Client: Which surface of the target, a bacterial Gfa-like protein, does my nanobody cover?

Target: MHYTVADEFRYAMNCHCSNCRRATGSAFKPIAGIEHHKLAVTKGSECLLIVGDATGHDAHCKACGSFLYSVVRGGEYVHIAMGSLVDAPAIRPSAHIFVGSKAPWFTITDDLPQYEKHVTA

Starting nanobody: QVQLVESGGGLVQAGGSLRLSCAASRSLSSAFMVGWYRQAPGKQRELVADILFDGKTIYADSVKGRFTIARDNAKNTAYLQMNSLKPEDTAVYYCNADYMGDDYESLWGQGTQVTVSS

Co-folded model of the target and the binder:
């Protein structure tokens, strides 16, 4: 199962919400956002495990279970799980969001802005 | 429950201006992204403009320099100022508010028609 994505990400964040933690089995999901049409599944599309529907879902590798990306905004955007990228993107996370749901066993050690929710929470 | 209502569409001559408004019943200040999309007959829906929670804006190349997205959190309203309109801008314009996190939602309005005559 292979996908490609243009290195033209619009934003990147570390999301600590409980849905992101559950979906990845991790302390947070590092997401990079890009228009959906800039992502292509180049090999093994039948090996995707889809959780959700055509306009909003998570995509996993069916064979290994790795979380790959989420389709959001009615299908217009994808949030790439940055750890699923073989080639490192140029973009870096600019903030931690939803730290009000941060795992109690994880300590943030960087200097990035932290939001309880995003911008106003 | 939560609703987005677009307004400000109409018929305008090429070179003219319109300002679209998007009023929301759910707080737009808590939205991760607020944006405008458009769909012309027989075409796919396309991004026009987005504004992120931190104020960053994204524009389609076809509208850069002509359109400006803004939001007024006090009035719970997003705006799209459309200047130097062209017949190619004719479409139904939709507002979207995308809320991340455990209360995830992606809300769409029903659209407002913009028609630019030559």
């Amino acid at each position: 199962m292979h996908y490609t994505v243009a290195d033209e990400f619009r934003y990147a964040m570390n999301c600590h919400c409980s849905n992101c933690r559950r979906a990845t089995g991790s302390a947070f999901k590092p997401i990079a956002g890009i228009e959906h049409h800039k992502l292509a599944v180049t090999k093994g599309s039948e090996c995707l495990l889809i959780v959700g529907d055509a306009t909003g879902h998570d995509a996993h590798c069916k064979a290994c279970g790795s979380f790959l990306y989420s389709v959001v905004r009615g299908g217009e955007y994808v949030h790439i799980a940055m750890g699923s990228l073989v080639d490192a993107p140029a973009i870096r996370p600019s903030a931690h969001i939803f730290v009000g749901s941060k795992a109690p066993w994880f300590t943030i050690t960087d200097d990035l802005p932290q939001y309880e929710k995003h911008v106003t929470a | 429950q939560v609703q987005l209502v677009e307004s400000g569409g109409g018929l305008v001559q090429a070179g003219g201006s319109l300002r679209l408004s998007c009023a929301a019943s759910r707080s737009l200040s808590s939205a991760f992204m607020v944006g405008w999309y458009r769909q012309a007959p027989g075409k796919q829906r396309e991004l026009v403009a987005d504004i992120l929670f931190d104020g960053k804006t994204i524009y389609a190349d076809s509208v850069k320099g002509r359109f400006t997205i803004a939001r007024d959190n006090a009035k719970n309203t997003a705006y799209l100022q459309m200047n130097s309109l062209k017949p190619e801008d004719t479409a139904v314009y939709y507002c979207n508010a995308d809320y991340m996190g455990d209360d995830y939602e992606s809300l769409w309005g029903q659209g407002t028609q913009v028609t630019v005559s030559s």

Consultant: Mostly strands and loops, including the stretch near the C-terminus, plus a little helix. Every structure and outcome here is computed, and none is measured at the bench. Numbering is sequential along each chain, with no antibody scheme, and all swaps are in the nanobody.

Client: Would Met100 to Phe, in CDR3, bind better or worse than the starting design?

Consultant: Worse, by prediction. Met100 lies against target Ile31, His79, Ile97 and Phe98. The ring gives up Phe98 and reaches Cys15, while its backbone hydrogen-bonds to His118. A flexible chain may fit this largely hydrophobic patch better.

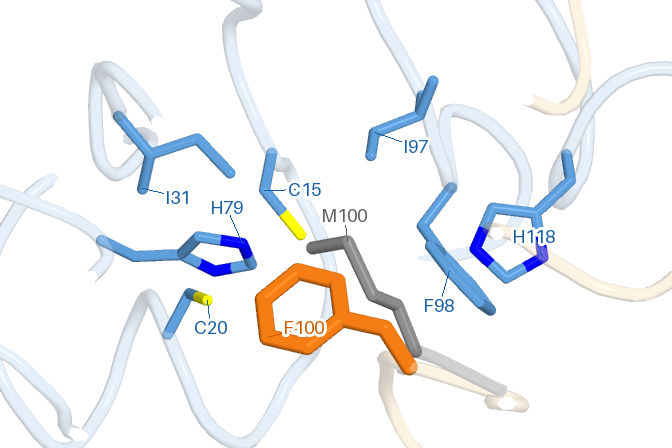
Met100 to Phe near target Ile31, His79 and Ile97, with the old side chain gray, the new orange and target residues blue. In every panel, a dashed line is a polar contact in that particular model; the description keeps to bonds found in a majority of the models.

Client: What do Phe32 to Leu and Asp102 to Lys do to affinity?

Consultant: They reduce predicted affinity, and the mutant cannot be placed reliably. Phe32, in CDR1, rests on target Tyr11, Met13 and His118, while Asp102, in CDR3, hydrogen-bonds to Ser18 and Asn19. Either losing the ring or reversing the charge could be responsible.

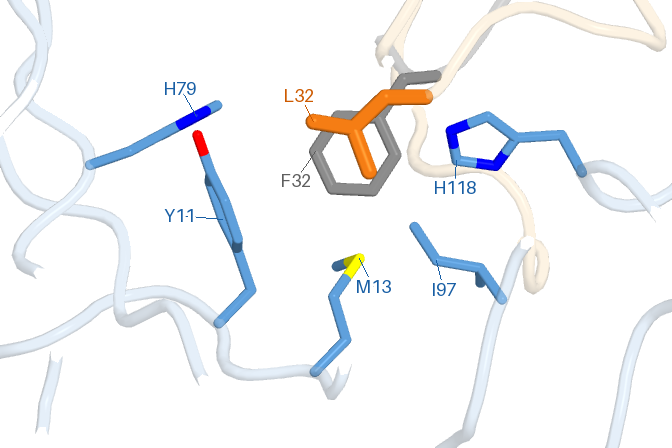
Phe32 to Leu near target Tyr11, Met13 and His118.

Client: Would Asp50 to Glu, in CDR2, be a step backward?

Consultant: Yes, modelled binding worsens sharply. Asp50 forms a salt bridge with target Arg73 and a hydrogen bond with Tyr77. Glu yields no dependable pose despite keeping the charge, which suggests that length matters.

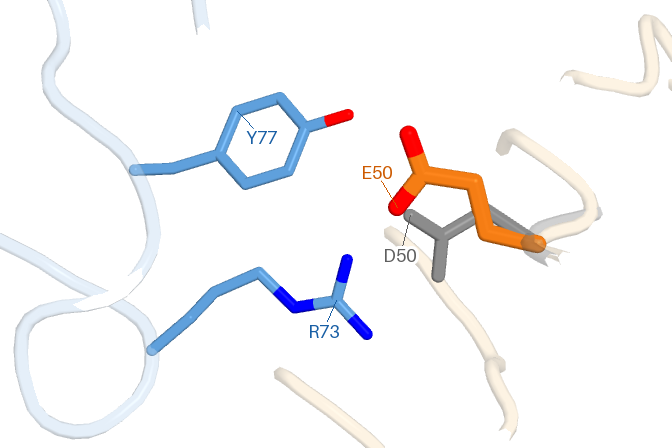
Asp50 to Glu, overlaid on the earlier pose, with target Arg73 and Tyr77.

Client: Is Met33 to Val together with Asp50 to Glu better or worse?

Consultant: Predicted worse than the working design, still the starting sequence. Met33, in CDR1, touches target Tyr11, Arg73 and Tyr77. The drop is milder than with Glu50 alone, but the pose is too uncertain to show why.

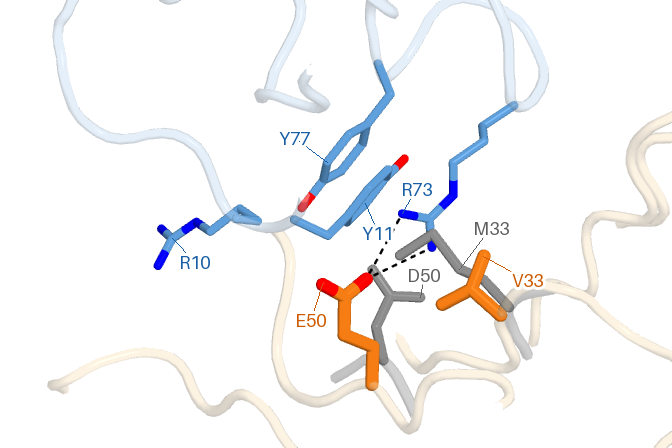
Met33 to Val and Asp50 to Glu near target Tyr11, Arg73 and Tyr77.

Client: How do Ile58 to Tyr and Met100 to Phe affect affinity?

Consultant: Computed affinity falls. Tyr58, in CDR2, leans on target Arg10 as Ile did, but Phe100 retains only His79 from the methionine's patch. The nanobody's Lys56 also loses its hydrogen bond to the Arg10 backbone. Poorer packing at 100 is a plausible contributor.

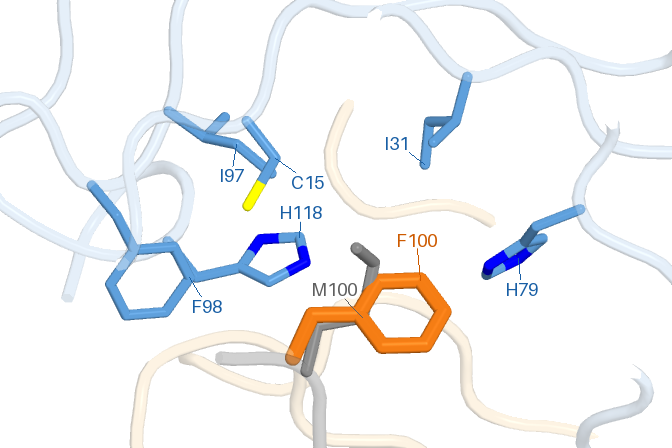
Met100 to Phe with target Ile31, His79, Ile97 and Phe98.

Client: Is Ala31 to Tyr, in CDR1, a setback?

Consultant: Yes, a large predicted one. Ala31 only grazes target His118, and with Tyr no clear binding arrangement emerges. There may be no room for a ring.

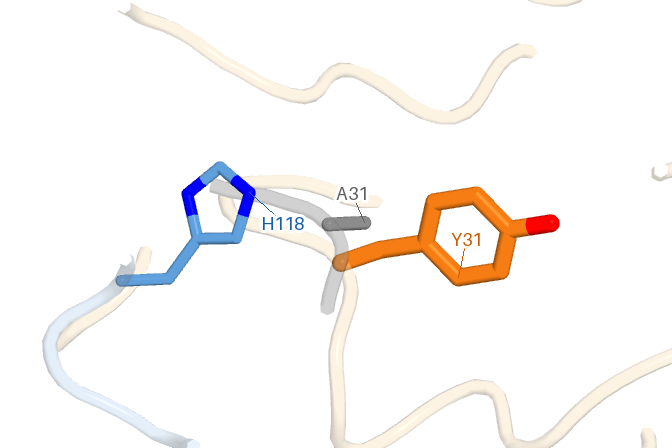
Ala31 to Tyr beside target His118.

Client: Would Gly35 to Glu with Phe53 to Glu bind better or worse?

Consultant: Far worse in the predictions, with no trustworthy pose. Gly35, in CDR1, brushes target Arg73, and Phe53, in CDR2, covers Met13, Ile97, Tyr115 and His118. Charge on that greasy surface could be costly, as could crowding at 35.

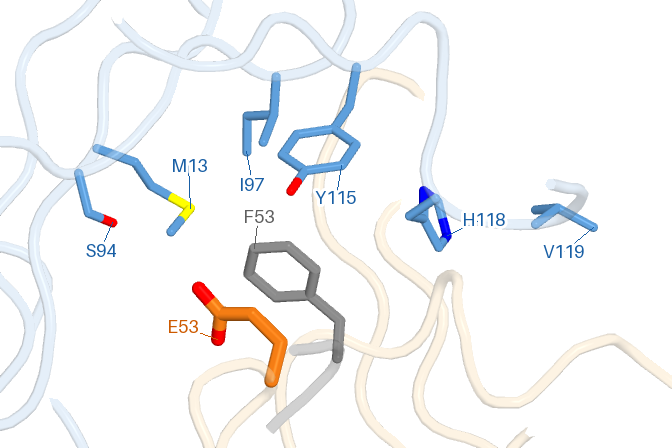
Phe53 to Glu near target Met13, Ile97, Tyr115 and His118.

Client: What happens to affinity with Phe53 to Asp and Gly101 to Ser?

Consultant: It is predicted to drop steeply, and the pose is unresolved. An acid again replaces the ring on target Met13 and Ile97. Gly101, in CDR3, skims Cys17, Asn19 and Phe98 and may need to stay small, so neither swap can be singled out.

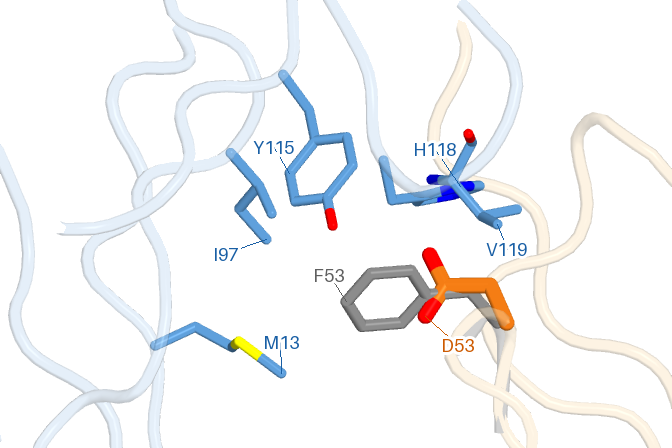
Phe53 to Asp, overlaid on the earlier pose, with target Met13 and Ile97.

Client: Would Ser29 to Met and Ala31 to Gly, both in CDR1, be a step backward?

Consultant: Yes, modelled binding weakens. Ser29 lightly touches target Val119, whereas Met finds no lasting partner, and Gly31 grazes Val119 instead of His118. The nanobody's Phe32 leaves Tyr11 and Met13, and its Arg45 loses a salt bridge to Glu76, so the cost may be indirect.

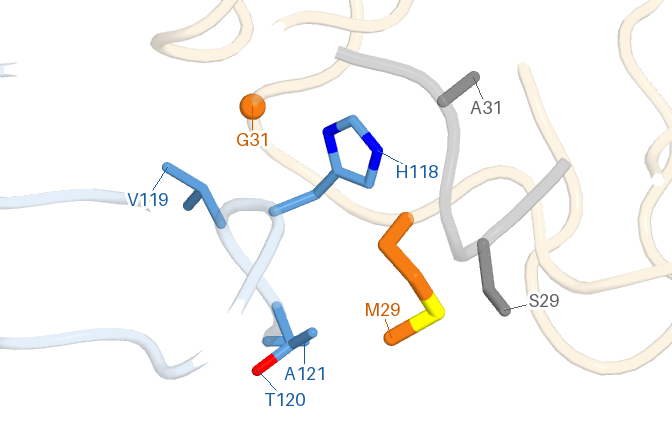
Ser29 to Met and Ala31 to Gly near target His118 and Val119.

Client: Better or worse with Gly35 to Leu and Asp102 to His?

Consultant: Much worse, as computed, with no credible pose. Leu adds bulk near target Arg73, and His removes the acid that bonds to Ser18 and Asn19. Either might matter.

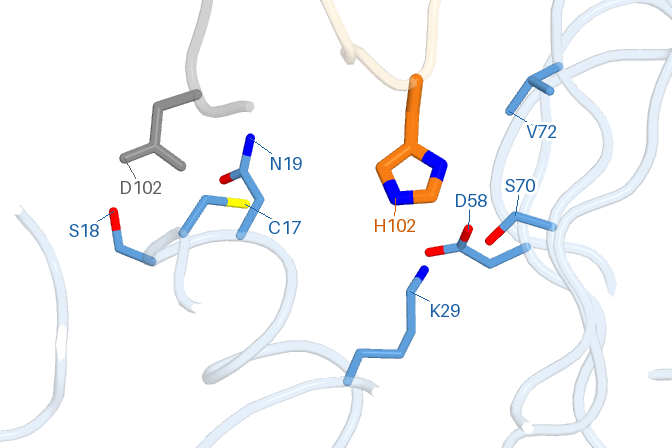
Asp102 to His, overlaid on the earlier pose, with target Ser18 and Asn19.

Client: What do Met33 to Asp and Lys56 to Glu do to affinity?

Consultant: They lower predicted affinity and leave the placement uncertain. Asp probably cannot reproduce the methionine's packing on target Tyr11, Arg73 and Tyr77. The CDR2 swap also replaces the lysine bonded to the Arg10 backbone.

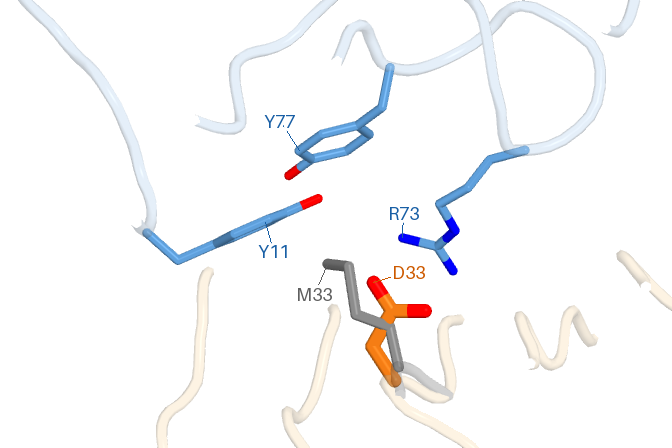
Met33 to Asp, overlaid on the earlier pose, with target Tyr11, Arg73 and Tyr77.

Client: Do Phe53 to Tyr and Asn96 to Trp set the binder back?

Consultant: Yes, expected binding worsens, and the nanobody shifts. Tyr53 keeps target Met13 but trades its other partners for Val119 and Ala121. In CDR3, Asn96 hydrogen-bonds to Arg73, while Trp makes no stable contact. The nanobody's Met33 and Asp50 lose Arg73 too, a likely source of the decline.

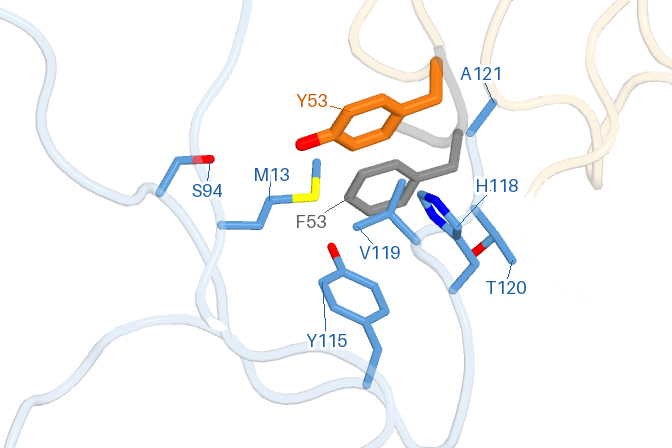
Phe53 to Tyr near target Met13, Val119 and Ala121.

Client: Would Ile58 to Phe bind better or worse?

Consultant: Neither, as the prediction is about the same. Both side chains rest on target Arg10. The nanobody's Lys56 loses its hydrogen bond there, apparently at little net cost. The working design keeps Ile.

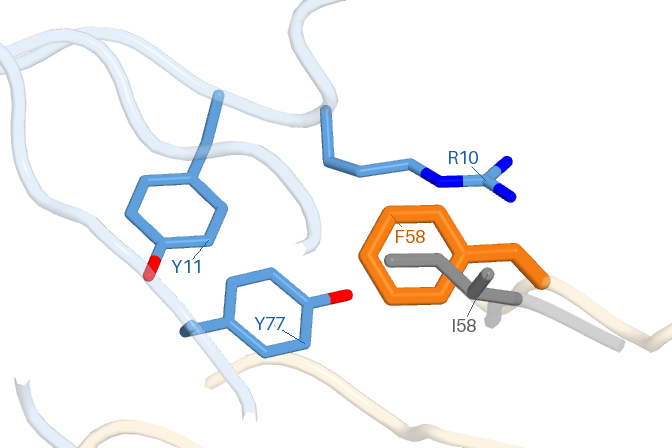
Ile58 to Phe beside target Arg10.

Client: What does Asp102 to Glu do to affinity?

Consultant: It raises predicted affinity. Asp bonds to target Ser18 and the backbone of Ser18 and Asn19. Glu gives up those backbone bonds, keeps a hydrogen bond to Ser18 and settles against Cys17 and Phe98, so its extra reach seems useful. The nanobody's Ser29 also gains a backbone hydrogen bond with Ala121. Glu102 enters the working design.

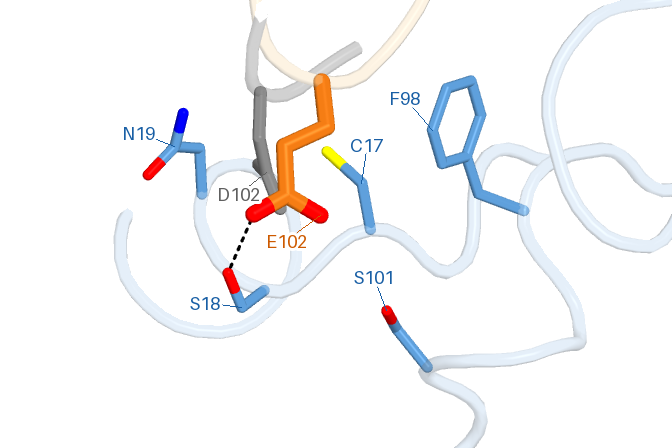
Asp102 to Glu with target Cys17, Ser18, Asn19 and Phe98.

Client: Would Asn96 to Asp with Tyr99 to Phe be a step backward?

Consultant: Yes, a big one by prediction, with no reliable pose. Asn96 touches and hydrogen-bonds to target Arg73, and Tyr99, also in CDR3, just brushes His118. An acid beside arginine sounds attractive, and the contacts don't explain the result.

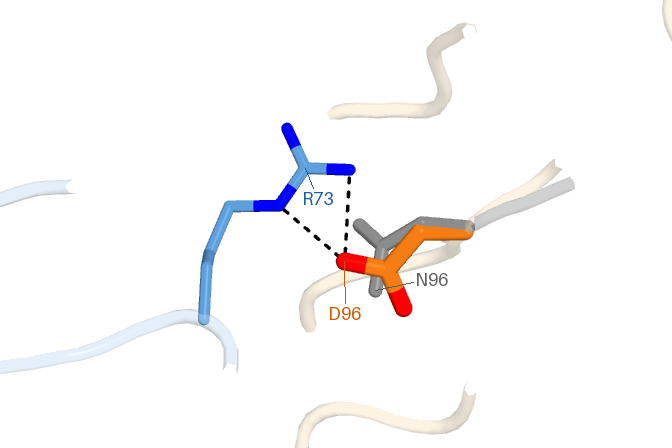
Asn96 to Asp beside target Arg73.

Client: Are Phe32 to Tyr and Leu52 to Ile better or worse than the working design?

Consultant: Predicted better. Phe32 rests on target Tyr11, Met13 and Val119. Tyr keeps Tyr11 and exchanges the others for His79, with a hydrogen bond that its hydroxyl plausibly supplies. In CDR2, Ile52 retains the leucine's contact with Tyr11 and adds Arg10. The credit can't be divided, and both swaps carry forward.

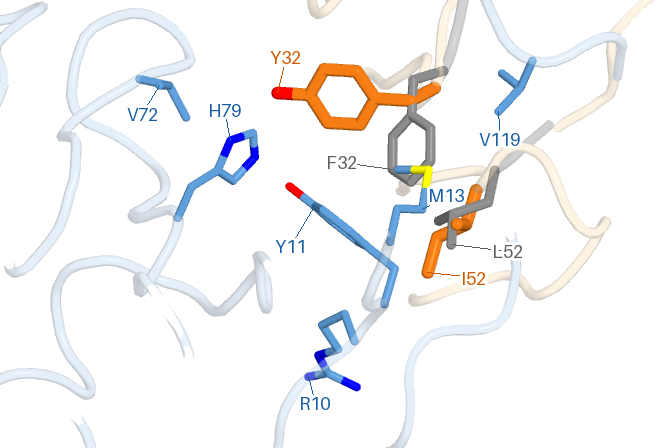
Phe32 to Tyr and Leu52 to Ile with target Arg10, Tyr11 and His79.

Client: On this background, what does Asp50 to Glu do to affinity?

Consultant: It reduces computed affinity. Glu keeps the salt bridge to target Arg73 and adds a hydrogen bond to Tyr77, but comes close to the target's Glu35. The nanobody's Tyr37 also loses its hydrogen bond to Arg73. Repulsion between the acids may outweigh the gain, and Asp50 stays.

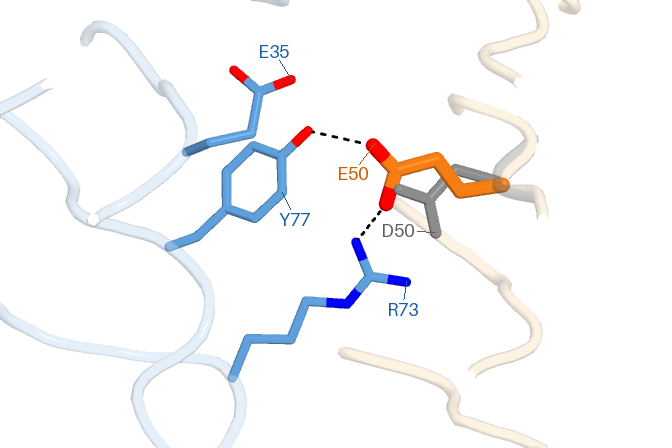
Asp50 to Glu with target Glu35, Arg73 and Tyr77.

Client: Is Ser29 to Phe a step backward?

Consultant: Yes, predicted binding is far weaker, and the pose becomes doubtful. Ser29 pairs backbone to backbone with target Ala121. A bulky side chain may keep the chains from meeting there.

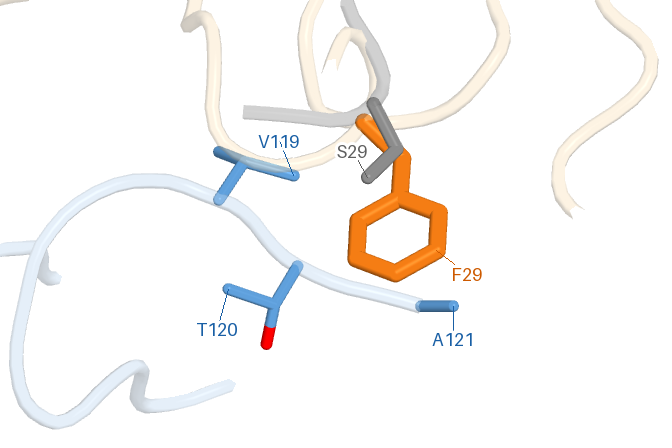
Ser29 to Phe near target Val119, Thr120 and Ala121.

Client: Which design comes out best?

Consultant: The one with Tyr32, Ile52 and Glu102. It is predicted to bind far better than the start, with a confidently modelled interface.

Final nanobody: QVQLVESGGGLVQAGGSLRLSCAASRSLSSAYMVGWYRQAPGKQRELVADIIFDGKTIYADSVKGRFTIARDNAKNTAYLQMNSLKPEDTAVYYCNADYMGEDYESLWGQGTQVTVSS

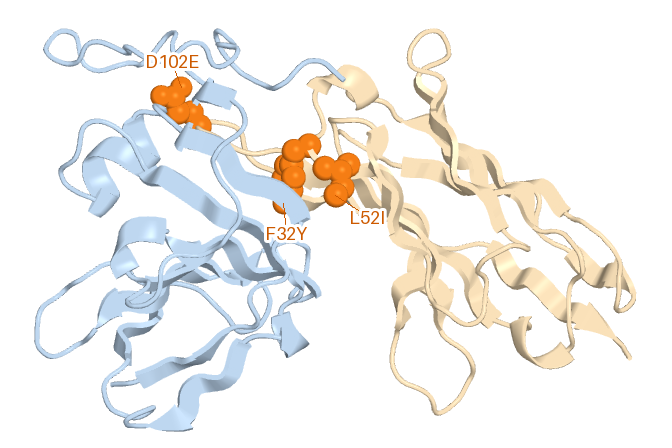
The whole final complex, with the target pale blue, the nanobody pale orange and the changed side chains as orange spheres.

Client: So what does this target want from a binder?

Consultant: The predictions favor surrounding target Arg73 with the nanobody's short acidic Asp50, polar Asn96 and Asp98, and Met33, while framework Tyr37, Arg45 and Trp108 meet Glu76. Around target Tyr11, Met13, His79 and Ile97, they favor flexible Met100, aromatic Phe53, and Tyr32 paired with Ile52. Near target Ser18, they prefer the longer acid at nanobody position 102, while 58 accepts Ile or Phe against Arg10.

They argue against bulk at nanobody positions 29 and 31, Glu at 50 and Phe at 100. Acids at 33 or 53, larger residues at 35, Asp or Trp at 96, and Lys or His at 102 also look unfavorable, though that evidence comes only from paired swaps.